Designing a nanobody against a HEPN domain-containing protein

The chemical problem at this site is that charged and oily side chains sit close together on a mostly helical surface. Carboxylates and arginines need water or polar partners, while the neighboring leucines and isoleucine favor burial. The target is a HEPN domain-containing protein from Alphaproteobacteria, and the binder is a nanobody with binding loops CDR1, CDR2 and CDR3.

Target sequence: MTPQAEASLVRARRDIDEARLIASLGLHGQAARSAYYAAFHAAEALIVERTGRIAKTHRGVHATFSRVTMDGDPGDRELWRTLPDAYRYKELADYSIDPDAIVRDTAAATLIDDATRFVARVAEMLAPPPSEA

Starting nanobody: EVQLAESGGGLVEPGGSLRLSCAASGRTFSDYAMGWGRQAPGKQRELVATITSIGNIFYVDSVKGRFTISRDNAKNTVYLQMNSLKPEDTAVYYCNAARLLPSGEVEISWGQGTQVTVSS

The predicted pose of the binder on its target:
């Protein structure tokens, strides 16, 4: 795993921890935004590892991630929907005057769980194969 | 456990400013997200602001642009600078310290509070 991919995964894990912490404090909209960025940075990690390039926009990350995962395990397809689904909550949070009054606690919790699995799956894909015991 | 002691509350006119301080002891301060909540009489305690252990800052909408949270890890202290105070800001202000446990649960400790009163 390249240093750039590793840095993106470190950031992704940090965003998950932040999302859980601020959700427990009642900041559900801001938690949903943090959960999106966790998935976003995990997607960046996979992109940079597979292509050597860094996309500059949210749309670019989404499109490139879709391309680099297209021929992968079909069992991951539903999990990969986390990225565009979470983006909708990030947009809702960015456009709202009070995102924590609009985003429900159950939606934030679901998004945080989905982003956690997303990050874990990307980390698994980027990990070296287990060595022989 | 972390122990928290607030100070800096008082009486101030609308439009005025106050700076709250919260000193922490008992555990490594740098591991905690530090924050402030407030409780007006007859109302539920509400979050005001949080600054995480890595320095990310979150505010509730009602205080954005008027309140600033900061931390000094060398002094184990978190601050809340409150500007453009309104009568609606009248409350007991509580410091908190929060961290994510390995179990996935969040541990939260609260101080005893300091009174802020905004009146003409």

Every structure and every change in binding described here is computed, and none is measured. Numbering runs sequentially along each chain, without an antibody scheme. Each candidate is made from the best design so far and compared with it. Mutations are always in the binder.

Candidate 1. With isoleucine 54 to alanine and valine 106 to glutamate, the binder is predicted to grip the target far worse. Ile54, in CDR2, makes no steady contact, whereas Val106, in CDR3, rests against target Ser24. The candidate has no reliable pose, so its new contacts are unknown. Putting a charge at a packed position may be costly, but the starting design stays in place without our learning which mutation is responsible.

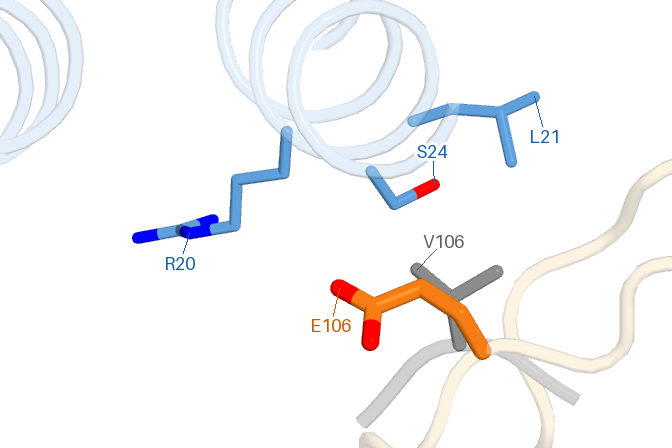
Valine 106 to glutamate near target Arg20, Leu21 and Ser24, with the old side chain gray, the new one orange and target residues blue. Each close-up shows one of several predicted models, with close polar atoms joined by dashes; the discussion ignores those that don't recur across predictions.

Candidate 2. If the binder carries isoleucine 54 to phenylalanine, phenylalanine 58 to tyrosine and tyrosine 59 to asparagine, it is expected to bind more strongly. In CDR2, Phe54 now reaches target Arg14. Tyr58 keeps the old ring's packing on target Glu18, Ile22, Leu27 and Gln30 and adds a hydrogen bond to Glu18, as does the unchanged binder Thr52. Position 59 loses its backbone hydrogen bond to target Gln30. Satisfying the carboxylate while covering its oily neighbors plausibly outweighs that loss. All three mutations are carried forward.

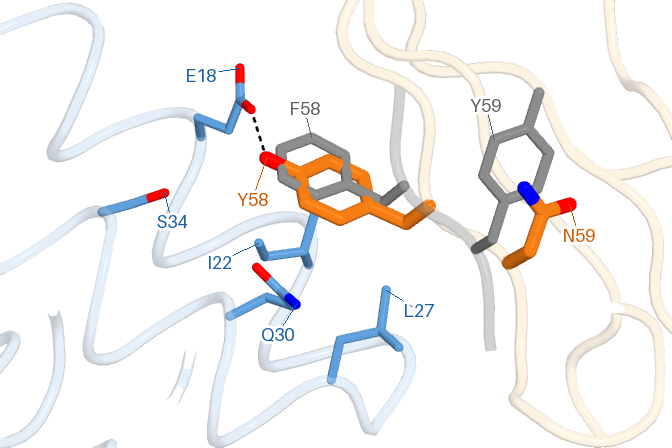
Phenylalanine 58 to tyrosine and tyrosine 59 to asparagine, with target Glu18, Ile22, Leu27, Gln30 and Ser34.

Candidate 3. With asparagine 56 to serine and alanine 98 to proline, the predicted association deteriorates. In CDR2, Ser56 preserves the hydrogen bond to target Glu18 but loses the packing that asparagine supplies. Binder position 98, in CDR3, only grazes target Leu21 either way. Lost packing or a backbone constrained by proline could explain the decline, and neither mutation is kept.

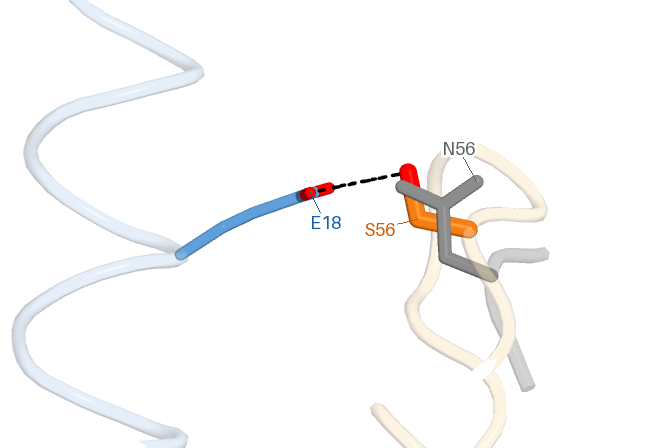
Asparagine 56 to serine beside target Glu18.

Candidate 4. When threonine 52 to leucine and leucine 100 to tyrosine are modeled, the complex is greatly destabilized. Thr52 hydrogen-bonds to target Glu18, which a leucine side chain cannot do. Leu100, in CDR3, lies against target Asp17 and Arg20, where a ring may fit poorly. No dependable pose emerges to separate these possibilities, and both mutations are dropped.

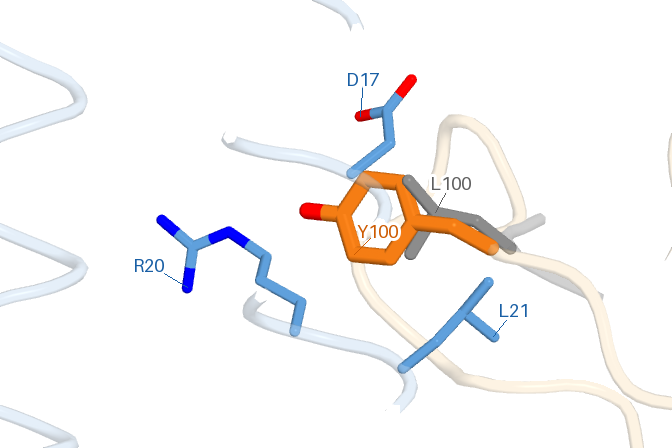
Leucine 100 to tyrosine near target Asp17, Arg20 and Leu21.

Candidate 5. Here asparagine 56 to aspartate and leucine 100 to tryptophan are examined, and predicted binding is sharply diminished. Aspartate replaces a hydrogen-bond donor next to target Glu18 with a like charge, while tryptophan adds bulk where Leu100 meets target Asp17 and Arg20. Either could be harmful, though without a credible pose this is inference. The best design so far is unchanged.

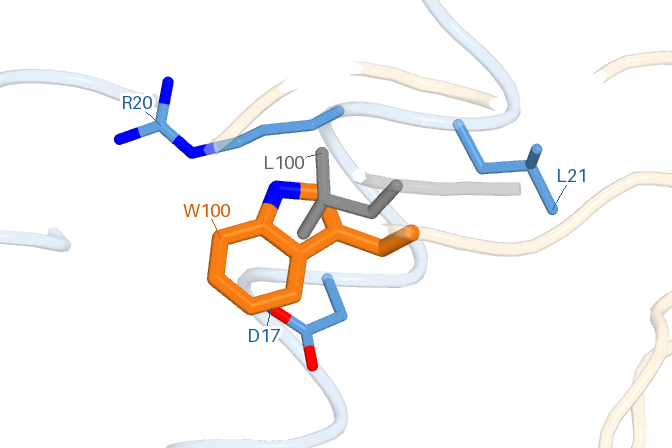
Leucine 100 to tryptophan near target Asp17, Arg20 and Leu21.

Candidate 6. With aspartate 31 to proline and tyrosine 32 to glutamine, the binder is predicted to grip better. Neither original CDR1 residue touches the target steadily, nor does Pro31. Gln32, however, packs against target Leu21, and binder Val106 gains contact with target Arg20. Glutamine's methylene groups can cover a leucine, and proline may help by stiffening the loop. The pair is carried forward, with the credit undivided.

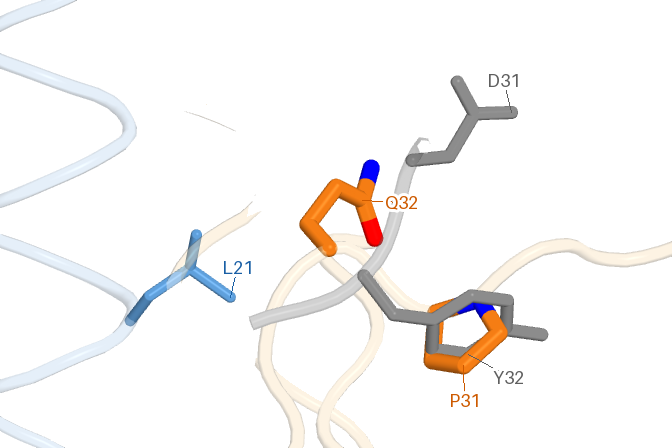
Tyrosine 32 to glutamine and aspartate 31 to proline, with target Leu21.

Candidate 7. If the binder receives tyrosine 58 to phenylalanine and isoleucine 108 to glutamine, it is expected to bind less strongly. Phe58 retains the ring's packing but lacks the hydroxyl that bonds to target Glu18. In CDR3, Gln108 trades packing on target Ser24 for a hydrogen bond to its backbone, and binder Val106 loses target Arg20. The result is consistent with a useful hydroxyl at 58, without isolating its effect. Both mutations are discarded.

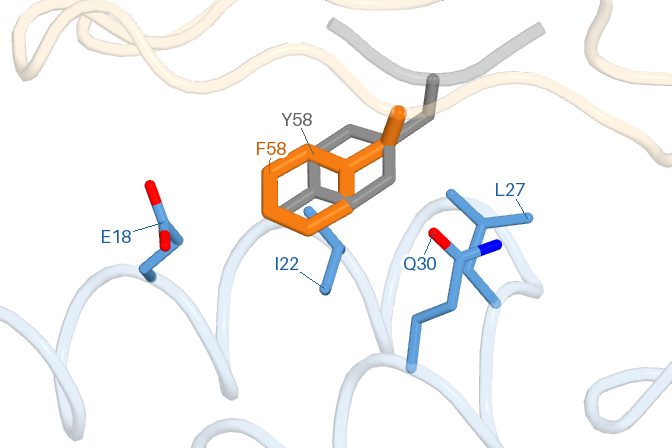
Tyrosine 58 to phenylalanine among target Glu18, Ile22, Leu27 and Gln30.

Candidate 8. With glutamine 32 to leucine, tyrosine 58 to glutamate and valine 106 to phenylalanine, the predicted association deteriorates severely. The original residues cover target Leu21, the patch around Glu18, and the surface by Arg20 and Ser24, respectively. Glutamate at 58 is a natural suspect, since it removes the ring and could repel Glu18. The model finds no convincing pose, and none of these mutations is retained.

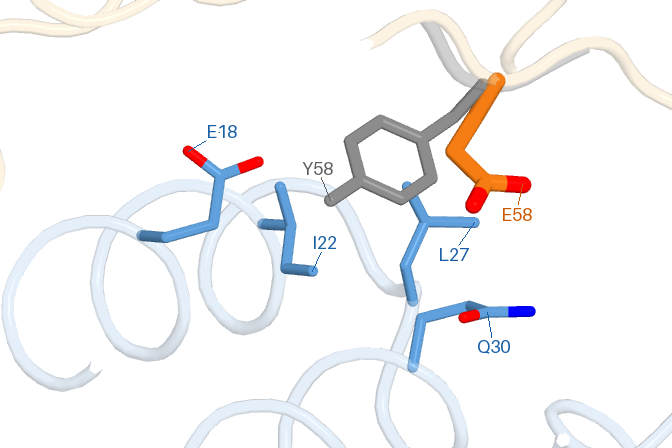
Tyrosine 58 to glutamate, laid onto the earlier design's pose, with target Glu18, Ile22, Leu27 and Gln30.

Candidate 9. When alanine 33 to aspartate and valine 106 to proline are modeled, the complex is strongly destabilized. Ala33, in CDR1, just brushes target Leu21, an unpromising neighbor for a carboxylate. Val106 packs on target Arg20, Leu21 and Ser24, and proline may distort that part of the loop. The new contacts cannot be established, and the pair is set aside.

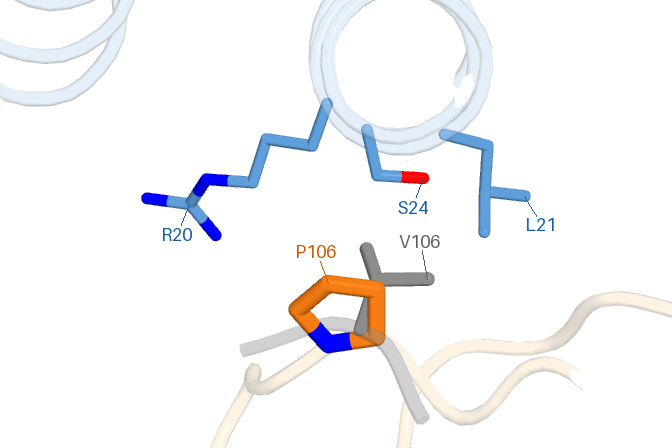
Valine 106 to proline near target Arg20, Leu21 and Ser24.

Candidate 10. Here phenylalanine 54 to lysine and isoleucine 108 to glutamine are examined, and computed binding is diminished. Lys54 gives up the ring's contact with target Arg14 and finds no steady partner, despite the acidic residues nearby. Gln108 again swaps packing on target Ser24 for a bond to its backbone, and binder Asn56 loses its packing on target Glu18. A complementary charge in the neighborhood does not guarantee a salt bridge. Neither mutation is kept.

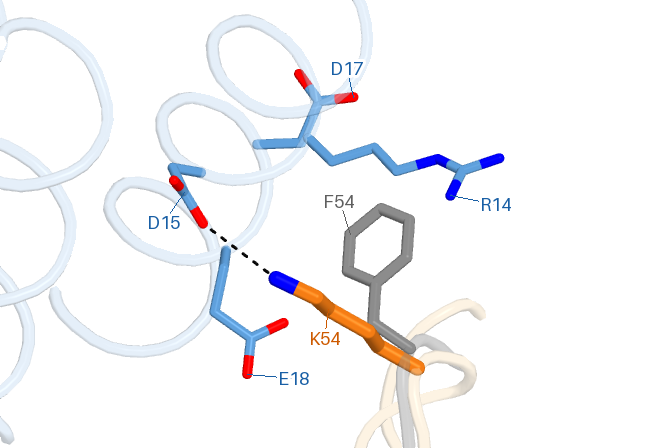
Phenylalanine 54 to lysine near target Arg14, Asp15, Asp17 and Glu18.

Candidate 11. With glutamate 105 to glycine and isoleucine 108 to alanine, the binder is predicted to grip better. Position 105, in CDR3, has no steady contact before or after, and Ala108 still packs on target Ser24. Elsewhere, binder Leu47 gains target Gly26, binder Thr50 moves from target Leu25 to Leu27, and binder Asn96 picks up Leu25, while binder Val106 loses target Leu21. Smaller side chains may let the surfaces settle together differently. Both mutations are carried forward.

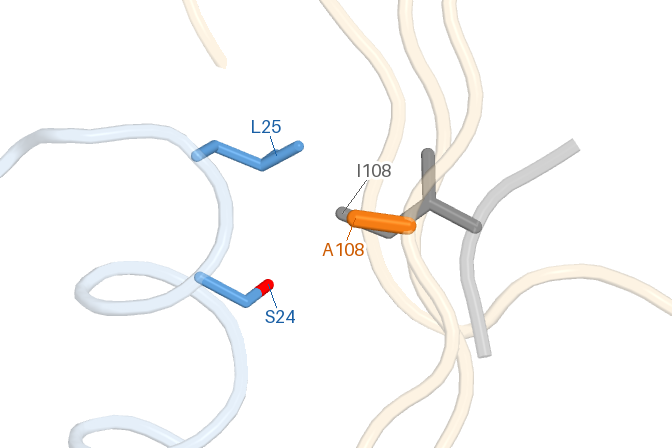
Isoleucine 108 to alanine beside target Ser24 and Leu25.

Candidate 12. If the binder takes on tyrosine 58 to methionine, leucine 100 to glycine and alanine 108 to leucine, it is expected to bind much less strongly. Methionine cannot replace the hydroxyl directed at target Glu18, glycine removes the side chain covering target Asp17, Arg20 and Leu21, and leucine restores bulk beside target Ser24. With no trustworthy pose, the damage cannot be apportioned. All three are dropped.

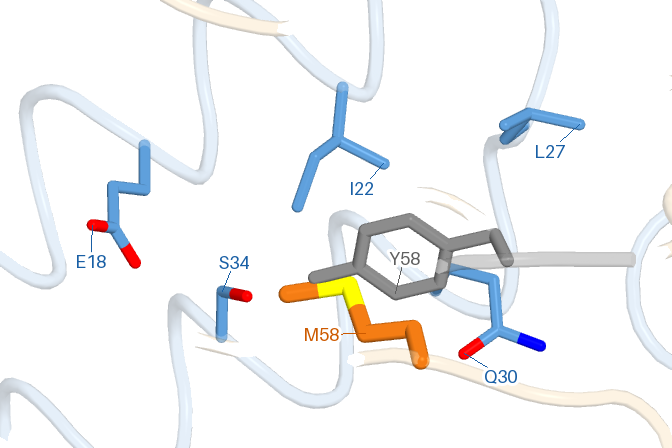
Tyrosine 58 to methionine among target Glu18, Ile22, Leu27, Gln30 and Ser34.

Candidate 13. With glutamine 32 to asparagine, threonine 50 to leucine and alanine 98 to glutamate, the predicted association weakens. Asn32 still touches target Leu21, and CDR2 position 50 exchanges target Leu27 for Ile22 and Leu25. Glu98 keeps alanine's contact with target Leu25, reaches Leu21 and hydrogen-bonds to Ser24. However, binder Leu47, Asn96 and Ala108 each lose packing, and binder Asp61 comes close to the like-charged target Asp98. These costs, or a carboxylate pressed against leucines, may outweigh the gains. The mutations are not adopted.

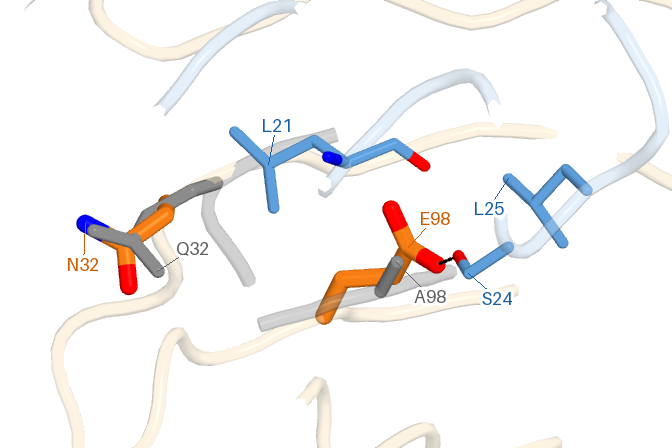
Alanine 98 to glutamate and glutamine 32 to asparagine, with target Leu21, Ser24 and Leu25.

Candidate 14. When alanine 33 to serine, phenylalanine 54 to arginine and tyrosine 58 to phenylalanine are modeled, the complex is heavily destabilized and has no reliable pose. Serine brings a hydroxyl toward target Leu21, arginine replaces a ring lying across target Arg14, Asp17 and Glu18, and position 58 can no longer bond to Glu18. Earlier designs hold a pose with Phe58, so that mutation alone is an unlikely explanation. The best design so far stands.

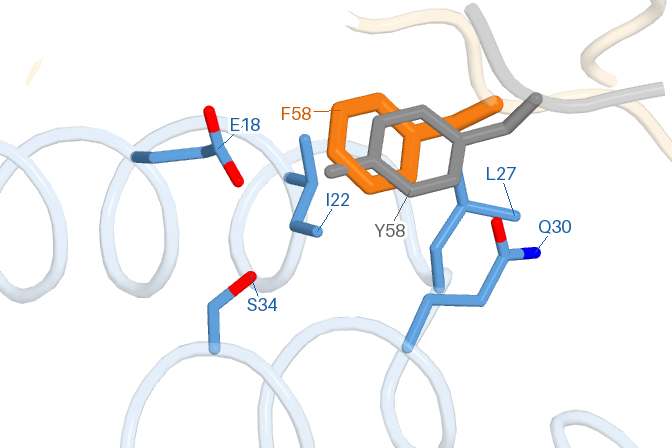
Tyrosine 58 to phenylalanine with target Glu18, Ile22, Leu27, Gln30 and Ser34.

Candidate 15. Here alanine 33 to valine and alanine 98 to tyrosine are examined, and predicted binding is greatly diminished. The larger residues keep the alanines' partners, target Leu21 and Leu25 respectively, but the pose shifts. Binder Leu47, Thr50 and Phe54 lose target Gly26, Leu27 and Asp17, in that order. The added bulk may push the binder out of place, and neither mutation is kept.

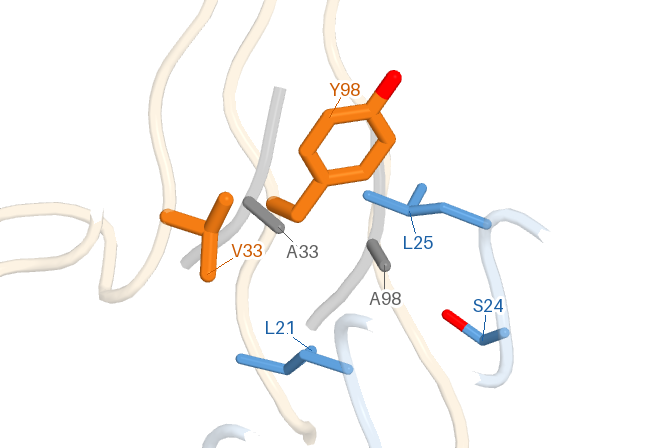
Alanine 98 to tyrosine and alanine 33 to valine, with target Leu21, Ser24 and Leu25.

The best design overall is candidate 11, which has a confidently modeled interface and is predicted to bind far better than the start. Its mutations give Pro31, Gln32, Phe54, Tyr58, Asn59, Gly105 and Ala108.

Final nanobody: EVQLAESGGGLVEPGGSLRLSCAASGRTFSPQAMGWGRQAPGKQRELVATITSFGNIYNVDSVKGRFTISRDNAKNTVYLQMNSLKPEDTAVYYCNAARLLPSGGVEASWGQGTQVTVSS

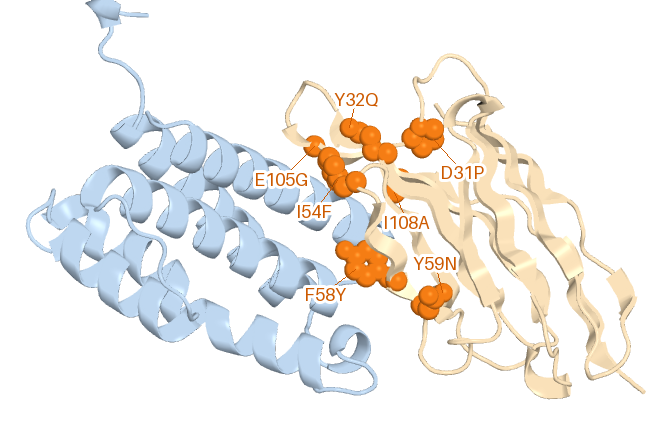
The whole final complex, with the target pale blue, the binder pale orange and the side chains that differ from the start as orange spheres.

The predictions favor surrounding target Glu18 with neutral hydrogen-bond donors from binder Thr52, Asn56 and Tyr58. Aromatic rings suit position 58, which also covers target Ile22, Leu27 and Gln30, and position 54, against target Arg14 and Asp17. Medium-sized aliphatic side chains at binder 100 and 106 cover target Arg20 and its neighbors, while framework Leu47 packs on target Leu25, Gly26 and Leu27. Along target Leu21, Ser24 and Leu25, the model prefers binder Gln32 and small side chains at 33, 98 and 108.

Because the mutations come in groups, these preferences remain inferences. The predictions argue against acids facing target Glu18, positive charges replacing the ring at binder 54, large rings at 100, proline or glutamate at 106, and extra bulk at the small positions beside the target's leucines.